# Side-chain substitutions in a nanobody against a Pseudomonas acyl carrier protein

A surface that mixes carboxylates with exposed hydrocarbon poses a chemical problem: a binder must cover the nonpolar groups without stripping water from charges that it cannot pair. The largely helical site examined here, on a putative acyl carrier protein from Pseudomonas, was such a surface. All structures and binding outcomes below came from computation, not from experiment.

Target sequence: MNASVAQTCIESKVIALLSGYFPTSQGKIGRCSRLVEDLNVDSVDVVEIIIMLDEAFNVDLPPYQVEAWNSVSDIIHSVAAARGA

Starting nanobody (VHH) sequence: QVQLQESGGGLVQAGGSLRLSCAASGRTSSLISMGWFRQAPGKEREFVAAVFRRSGYTYYADSVKGRFTISRDNAKNTVFLQMNSLKPEDTAVYYCAGAENYGRIRRASSYDYWGKGTQVTVSS

Numbering is sequential along each chain and follows no antibody scheme. Residues belong to the nanobody unless marked as the target's.

In the starting model, CDR2 lay against target Tyr21 and the stretch from target Asp42 to Glu55. CDR3 covered target Val47, Ile50 and Ile51 and reached the loop carrying target Asp60. Each variant was made from the template, meaning the best design up to that point.

## Tyrosine in place of Phe52

Tyrosine in place of Phe52 was predicted to impair binding severely. The CDR2 phenylalanine had rested against target Glu48 and Ile51, whereas the variant could not be placed reliably. The added hydroxyl may have lacked room or a polar partner. Phenylalanine was retained.

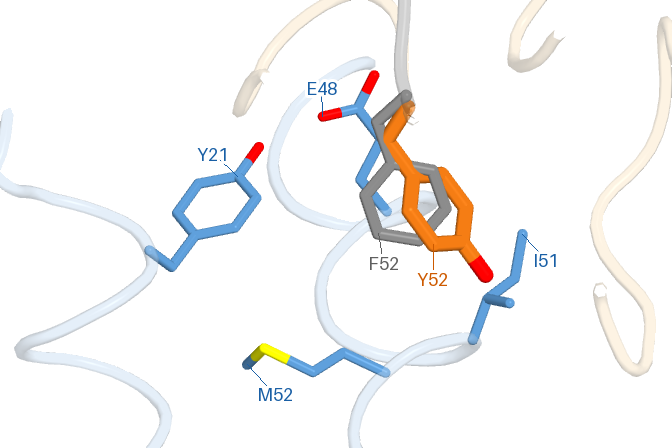
Tyrosine (orange) in place of Phe52 (gray), overlaid on the template's pose, with target Tyr21, Glu48, Ile51 and Met52 in blue. Only one of the repeated predictions is pictured each time, with dashes for its possible hydrogen bonds; some don't hold up in repeat predictions, and the text doesn't count them.

## Aspartate in place of Phe52

With aspartate in place of Phe52, predicted affinity decreased sharply, and the template stood. No dependable binding mode emerged. The substitution removed the nonpolar surface that had met target Ile51 and would have set a carboxylate near target Glu48, a likely source of repulsion.

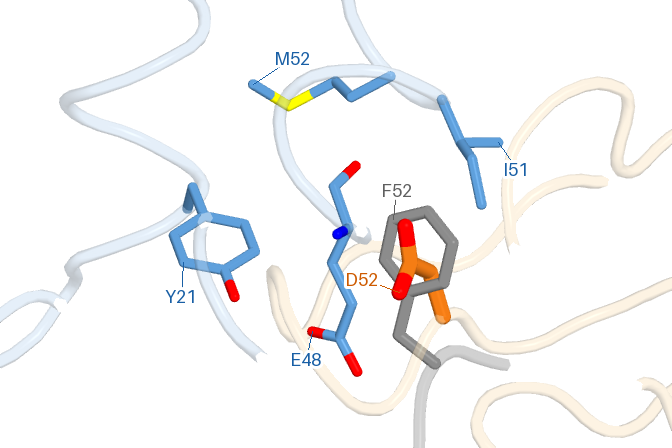
Aspartate in place of Phe52, overlaid on the template's pose beside target Glu48 and Ile51.

## Tryptophan in place of Arg106

The variant with tryptophan in place of Arg106 was predicted to bind worse and was dropped. This CDR3 arginine had lain against target Glu55 and formed a salt bridge with it. A neutral indole cannot supply that charge pairing, which may explain the result, although the variant's geometry was uncertain.

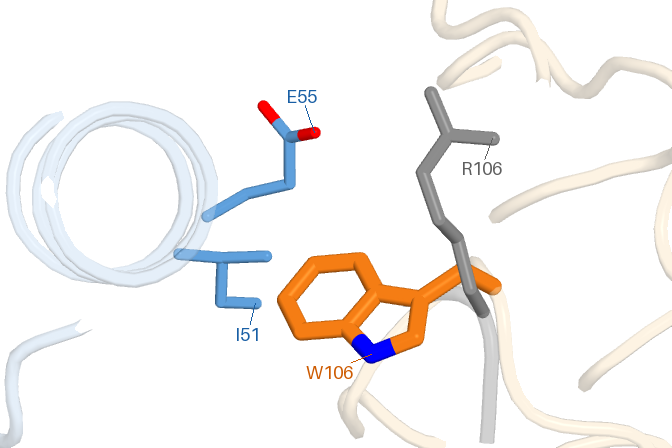
Tryptophan in place of Arg106, with target Ile51 and Glu55.

## Isoleucine in place of Tyr57

Isoleucine in place of Tyr57 was predicted to improve binding and entered the template. The CDR2 tyrosine had touched target Gly20, Tyr21 and Met52. Isoleucine kept only target Tyr21, while Ile105 in CDR3 gained contact with target Ile51. The smaller nonpolar side chain may have let the loops settle more favorably against the helices.

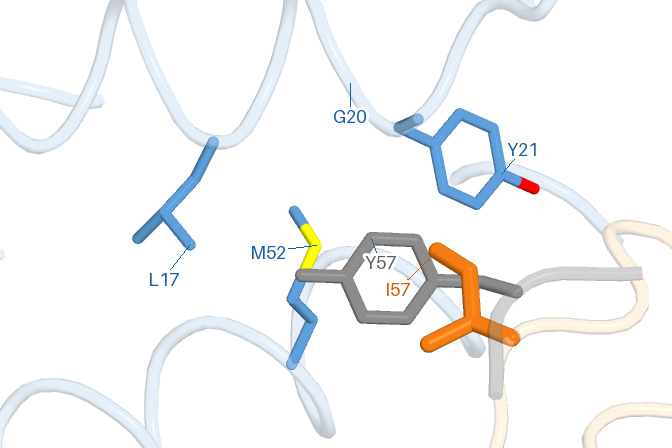
Isoleucine in place of Tyr57, with target Leu17, Gly20, Tyr21 and Met52.

## Lysine in place of Ile57

Lysine in place of Ile57 was inferior by the score, so isoleucine stayed. The side chain left target Tyr21 for target Met52, and a new backbone hydrogen bond from Ile105 to target Glu55 did not compensate. Despite the acidity of the site, this patch appeared to suit a compact hydrocarbon better than a flexible cation.

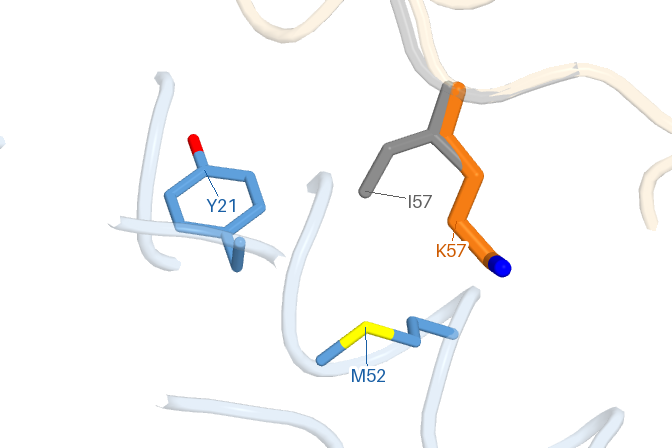
Lysine in place of Ile57, with target Tyr21 and Met52.

## Leucine in place of Gly103

Predicted affinity was essentially unchanged with leucine in place of Gly103, and the substitution was not adopted. The CDR3 glycine had only grazed target Ile51. Leucine packed against it, and Tyr102 gained a hydrogen bond to target Asp54. However, Ile105 lost its own contact with target Ile51, and Arg104 its packing against target Asn58, so gains and losses plausibly cancelled.

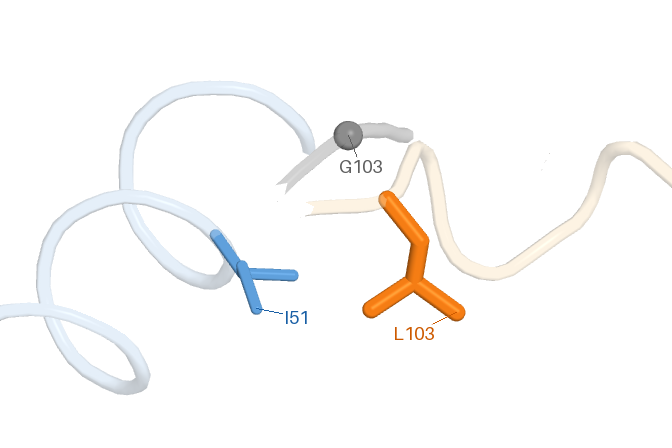
Leucine in place of Gly103, with target Ile51.

## Asparagine in place of Arg53

Asparagine in place of Arg53 was predicted to be harmful and was discarded. The backbone of this CDR2 arginine had hydrogen-bonded to target Glu48, but asparagine made no persistent contact. Neighboring Arg54 lost its backbone bond and packing with the same glutamate, and Ile32 in CDR1 left target Val47. Although Tyr102 gained contacts with target Val44 and Glu48, the pattern suggested a less favorably seated CDR2 backbone.

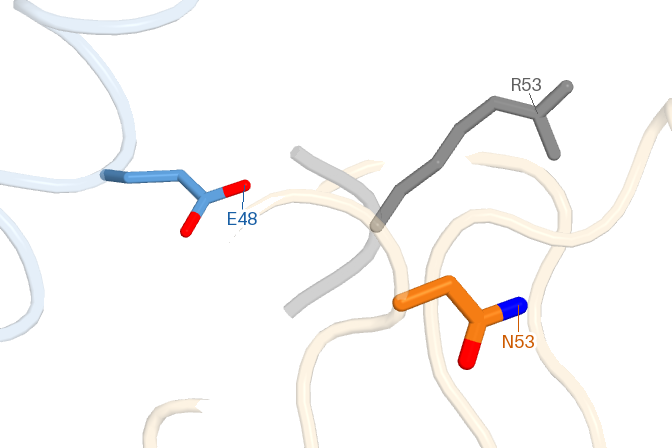
Asparagine in place of Arg53, with target Glu48.

## Isoleucine in place of Ser55

The variant carrying isoleucine in place of Ser55 was predicted to bind far worse and was not kept. This CDR2 serine had touched target Tyr21 and hydrogen-bonded to target Glu48 through both backbone and hydroxyl. No trustworthy pose was obtained with isoleucine, whose side chain may have shielded the carboxylate from water without offering it a donor.

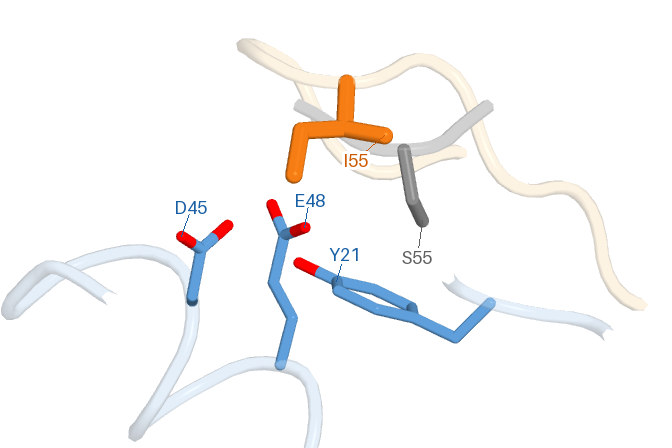
Isoleucine in place of Ser55, with target Tyr21, Asp45 and Glu48.

## Asparagine in place of Arg104

A large decrease in predicted affinity accompanied asparagine in place of Arg104. From CDR3, arginine had packed against target Asp54 and Asn58, hydrogen-bonded to target Asn58 and the backbone of target Val59, and paired with target Asp60. The variant's placement was unresolved, but a short, neutral amide probably could not sustain that network. Arginine remained.

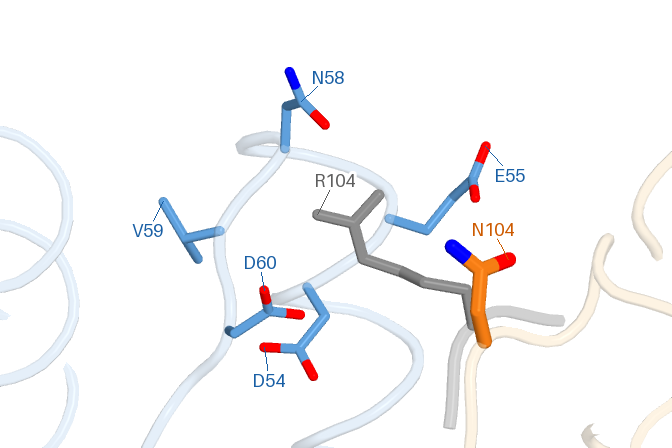
Asparagine in place of Arg104, with target Asp54, Glu55, Asn58, Val59 and Asp60.

## Valine in place of Ile105

Valine in place of Ile105 was predicted to impair binding, leaving the template as it was. Isoleucine had spanned target Ile51 and Glu55. Valine still met the glutamate, with a backbone hydrogen bond as well, but no longer reached target Ile51. The loss of a single carbon thus appeared to cost a useful hydrophobic contact.

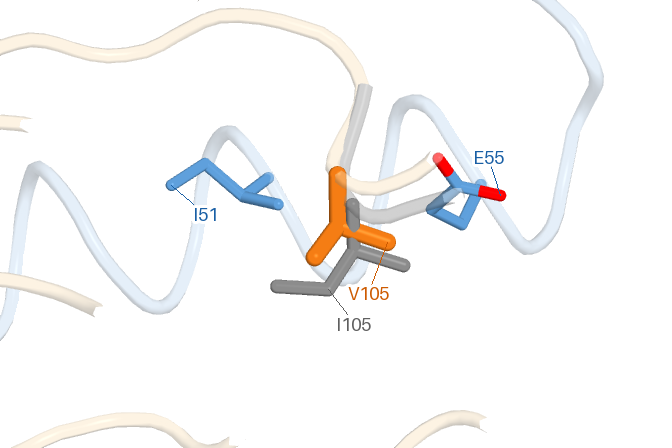
Valine in place of Ile105, with target Ile51 and Glu55.

## Methionine in place of Ser55

Methionine in place of Ser55 was far inferior by the score and was rejected. Like isoleucine at this position, it gave no well-defined complex. Because methionine is flexible and unbranched, branching alone was an unlikely explanation. Both side chains lacked a donor to replace the serine hydroxyl at target Glu48.

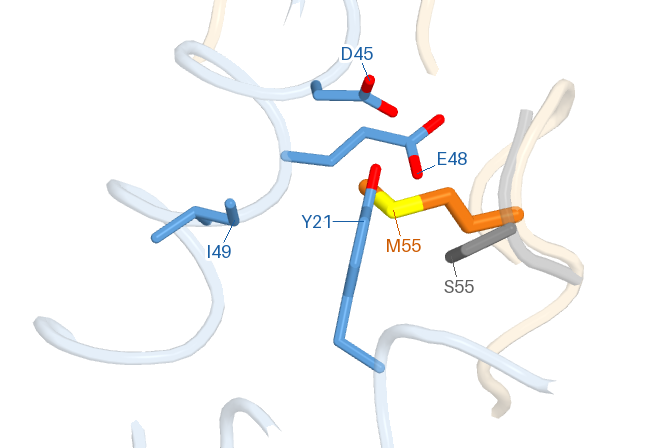
Methionine in place of Ser55, overlaid on the template's pose beside target Tyr21, Asp45, Glu48 and Ile49.

## Tryptophan in place of Ile105

Predicted affinity decreased with tryptophan in place of Ile105, and isoleucine was kept. The nanobody adopted a different pose, in which residue 105 left target Ile51 and Glu55 to pack against target Glu48 and bond to it through the backbone. The indole was perhaps too bulky for the original arrangement. Together with valine, it suggested a narrow size preference.

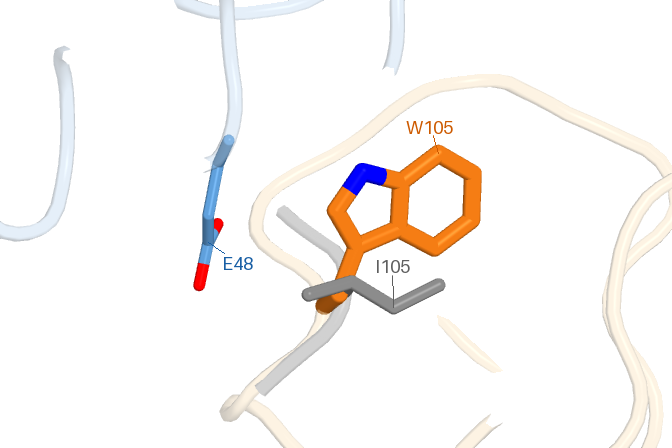
Tryptophan in place of Ile105 near target Glu48, with the template overlaid on the variant's pose.

## Phenylalanine in place of Arg104

Phenylalanine in place of Arg104 was predicted to be harmful and was not carried forward. The ring lay against target Asp54 and Val59 but reproduced neither the hydrogen bonds nor the salt bridge of arginine. The penalty was smaller than with asparagine, suggesting that packing supplied part of this position's contribution and polar interactions the remainder.

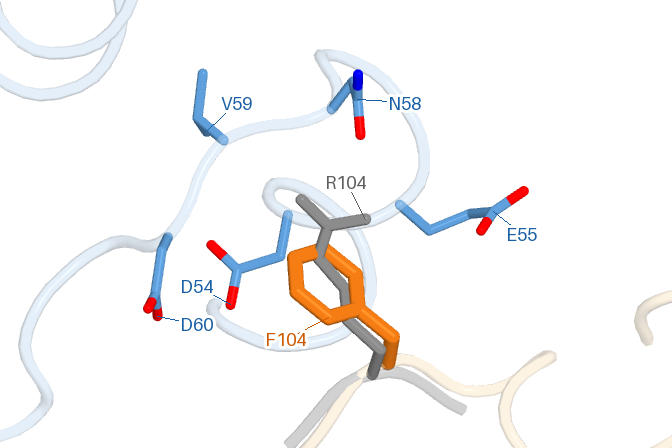
Phenylalanine in place of Arg104, with target Asp54, Asn58, Val59 and Asp60.

## Leucine in place of Phe52

With leucine in place of Phe52, predicted affinity increased greatly, and the variant became the template. Leucine touched target Glu48 and Ile51, just as phenylalanine had. Elsewhere, salt bridges appeared from Arg104 to target Glu55 and from Arg107 to target Asp60, while Arg54 lost its packing against target Glu48. Unlike tyrosine or aspartate, leucine trimmed the side chain while keeping it nonpolar, which may have let CDR3 engage the acidic residues more fully.

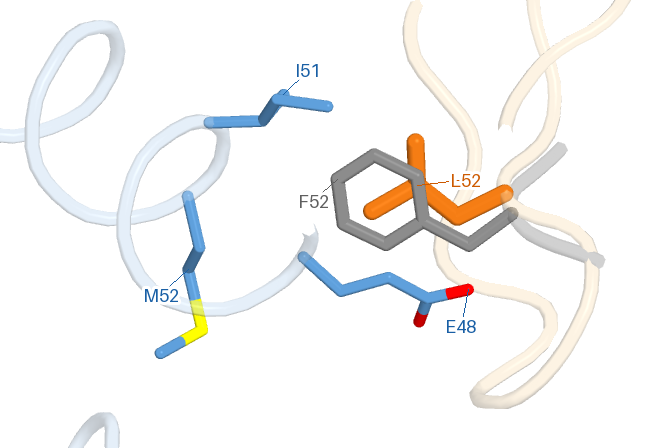
Leucine in place of Phe52, with target Glu48, Ile51 and Met52.

## Isoleucine in place of Arg54

Isoleucine in place of Arg54 gave a variant that was predicted to bind worse and was set aside. It preserved this CDR2 position's contact with target Val44 and backbone bond to target Glu48, and added packing against that glutamate. The salt bridges to target Asp42 and Asp45 disappeared, which was the most likely cause of the decline.

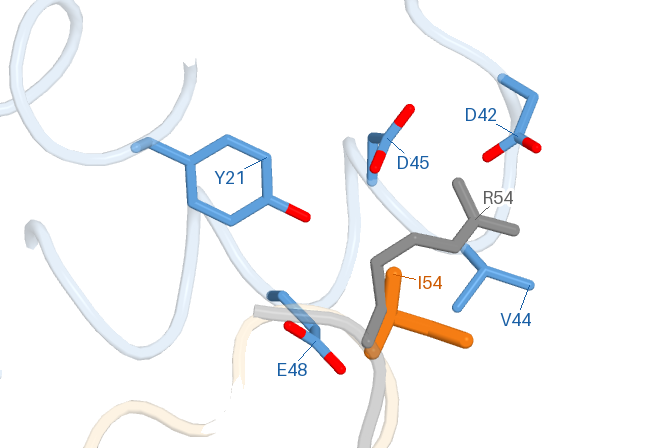
Isoleucine in place of Arg54, with target Asp42, Val44, Asp45 and Glu48.

## Arginine in place of Ser55

Arginine in place of Ser55 was predicted to be harmless but offered no advantage, so serine stayed. The hydroxyl's bond to target Glu48 was lost, while the backbone bond survived. Arginine packed against target Tyr21 and Pro23 and hydrogen-bonded to the backbone of that tyrosine, though Arg104 lost its salt bridge to target Asp60. Tolerance of so large a residue suggested that hydrogen bonding mattered more than size, with the caveat that isoleucine and methionine had been tested before Leu52 was introduced.

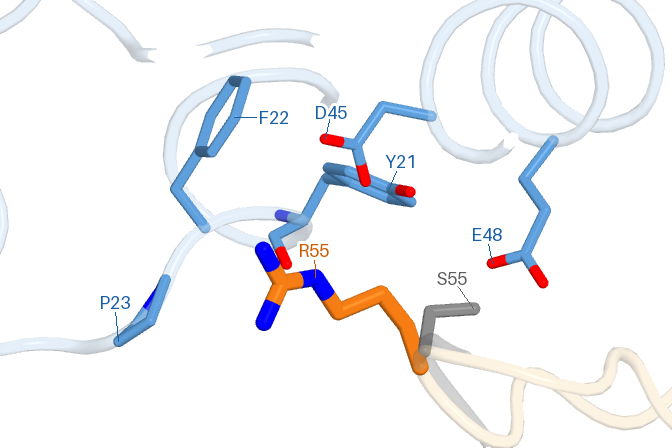
Arginine in place of Ser55, with target Tyr21, Phe22, Pro23 and Glu48.

## Lysine in place of Arg107

Lysine in place of Arg107 was about equal by the score, and the template did not change. The salt bridge from this CDR3 position to target Asp60 vanished, and lysine found no lasting partner, while Arg54 regained packing against target Glu48. The bridge therefore seemed either to contribute little or to be readily offset.

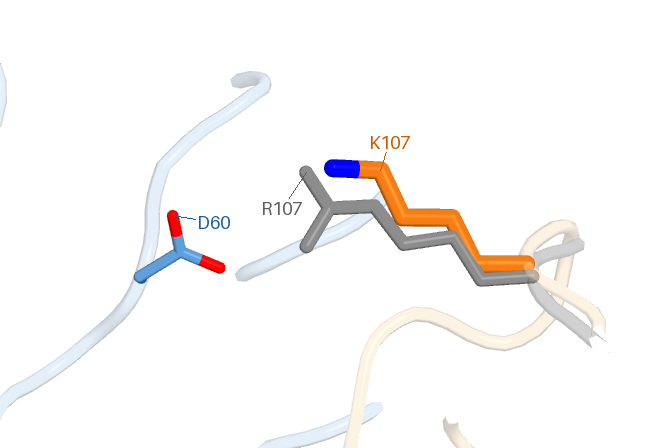
Lysine in place of Arg107, with target Asp60.

## Leucine in place of Arg53

Leucine in place of Arg53 was predicted to be helpful and was adopted. Unlike asparagine, it preserved the backbone hydrogen bond to target Glu48. Arg54 recovered its packing against that glutamate, whereas Arg104 lost its salt bridge to target Asp60. These contacts did not clearly explain the gain, although leucine may have supported a favorable loop conformation.

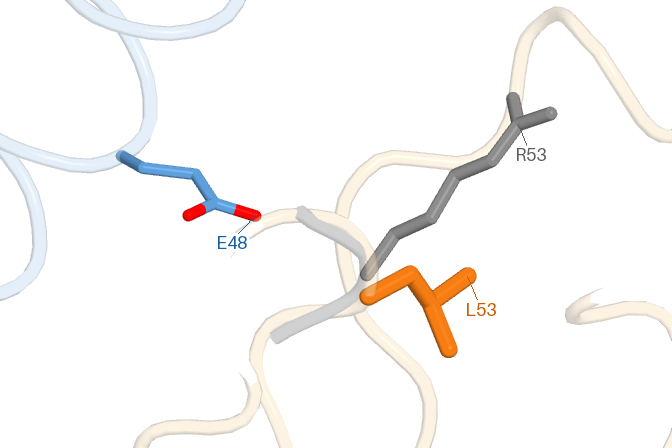
Leucine in place of Arg53, with target Glu48.

## The resulting design and the preferences of the site

The best design overall combined leucine in place of Phe52, leucine in place of Arg53 and isoleucine in place of Tyr57, all in CDR2. It was predicted to bind far better than the starting nanobody, and its interface was modelled with confidence.

Final sequence: QVQLQESGGGLVQAGGSLRLSCAASGRTSSLISMGWFRQAPGKEREFVAAVLLRSGITYYADSVKGRFTISRDNAKNTVFLQMNSLKPEDTAVYYCAGAENYGRIRRASSYDYWGKGTQVTVSS

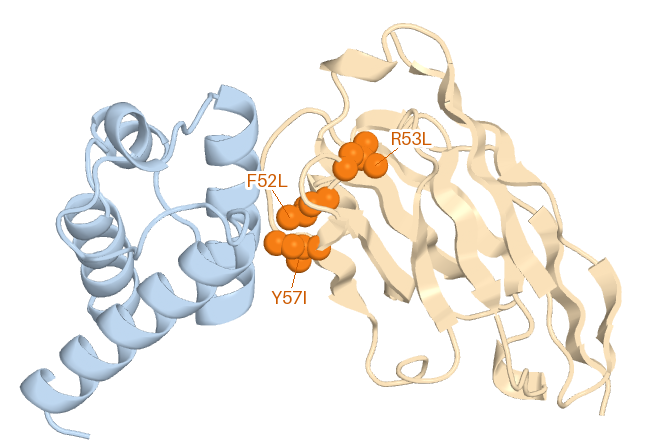
The final complex, with the target in pale blue, the nanobody in pale orange and the substituted side chains as orange spheres.

The predictions favored medium-sized aliphatic residues against the nonpolar parts of the site: Leu52 and Ile105 on target Ile51, and Ile57 on target Tyr21. Ile32 and Tyr102 covered the area around target Val47, and Tyr59 met target Glu55, but none of these was varied.

Arginine was favored where it paired with the surrounding carboxylates: Arg54 with target Asp42 and Asp45, Arg106 with target Glu55, and Arg104 with that same glutamate while also engaging the adjoining loop. Positive charge was not favored everywhere, since leucine surpassed arginine at position 53 and lysine fell short of isoleucine at position 57. Target Glu48 was best served by hydrogen bonds from the backbone of nanobody residues 53 to 55, with a hydrogen-bonding side chain, serine or arginine, at position 55.

The predictions tolerated leucine at position 103 and lysine at position 107. They argued against polar or acidic groups at position 52, asparagine at position 53, nonpolar side chains at position 55, a smaller or much larger residue at position 105, and neutral replacements for Arg54, Arg104 or Arg106.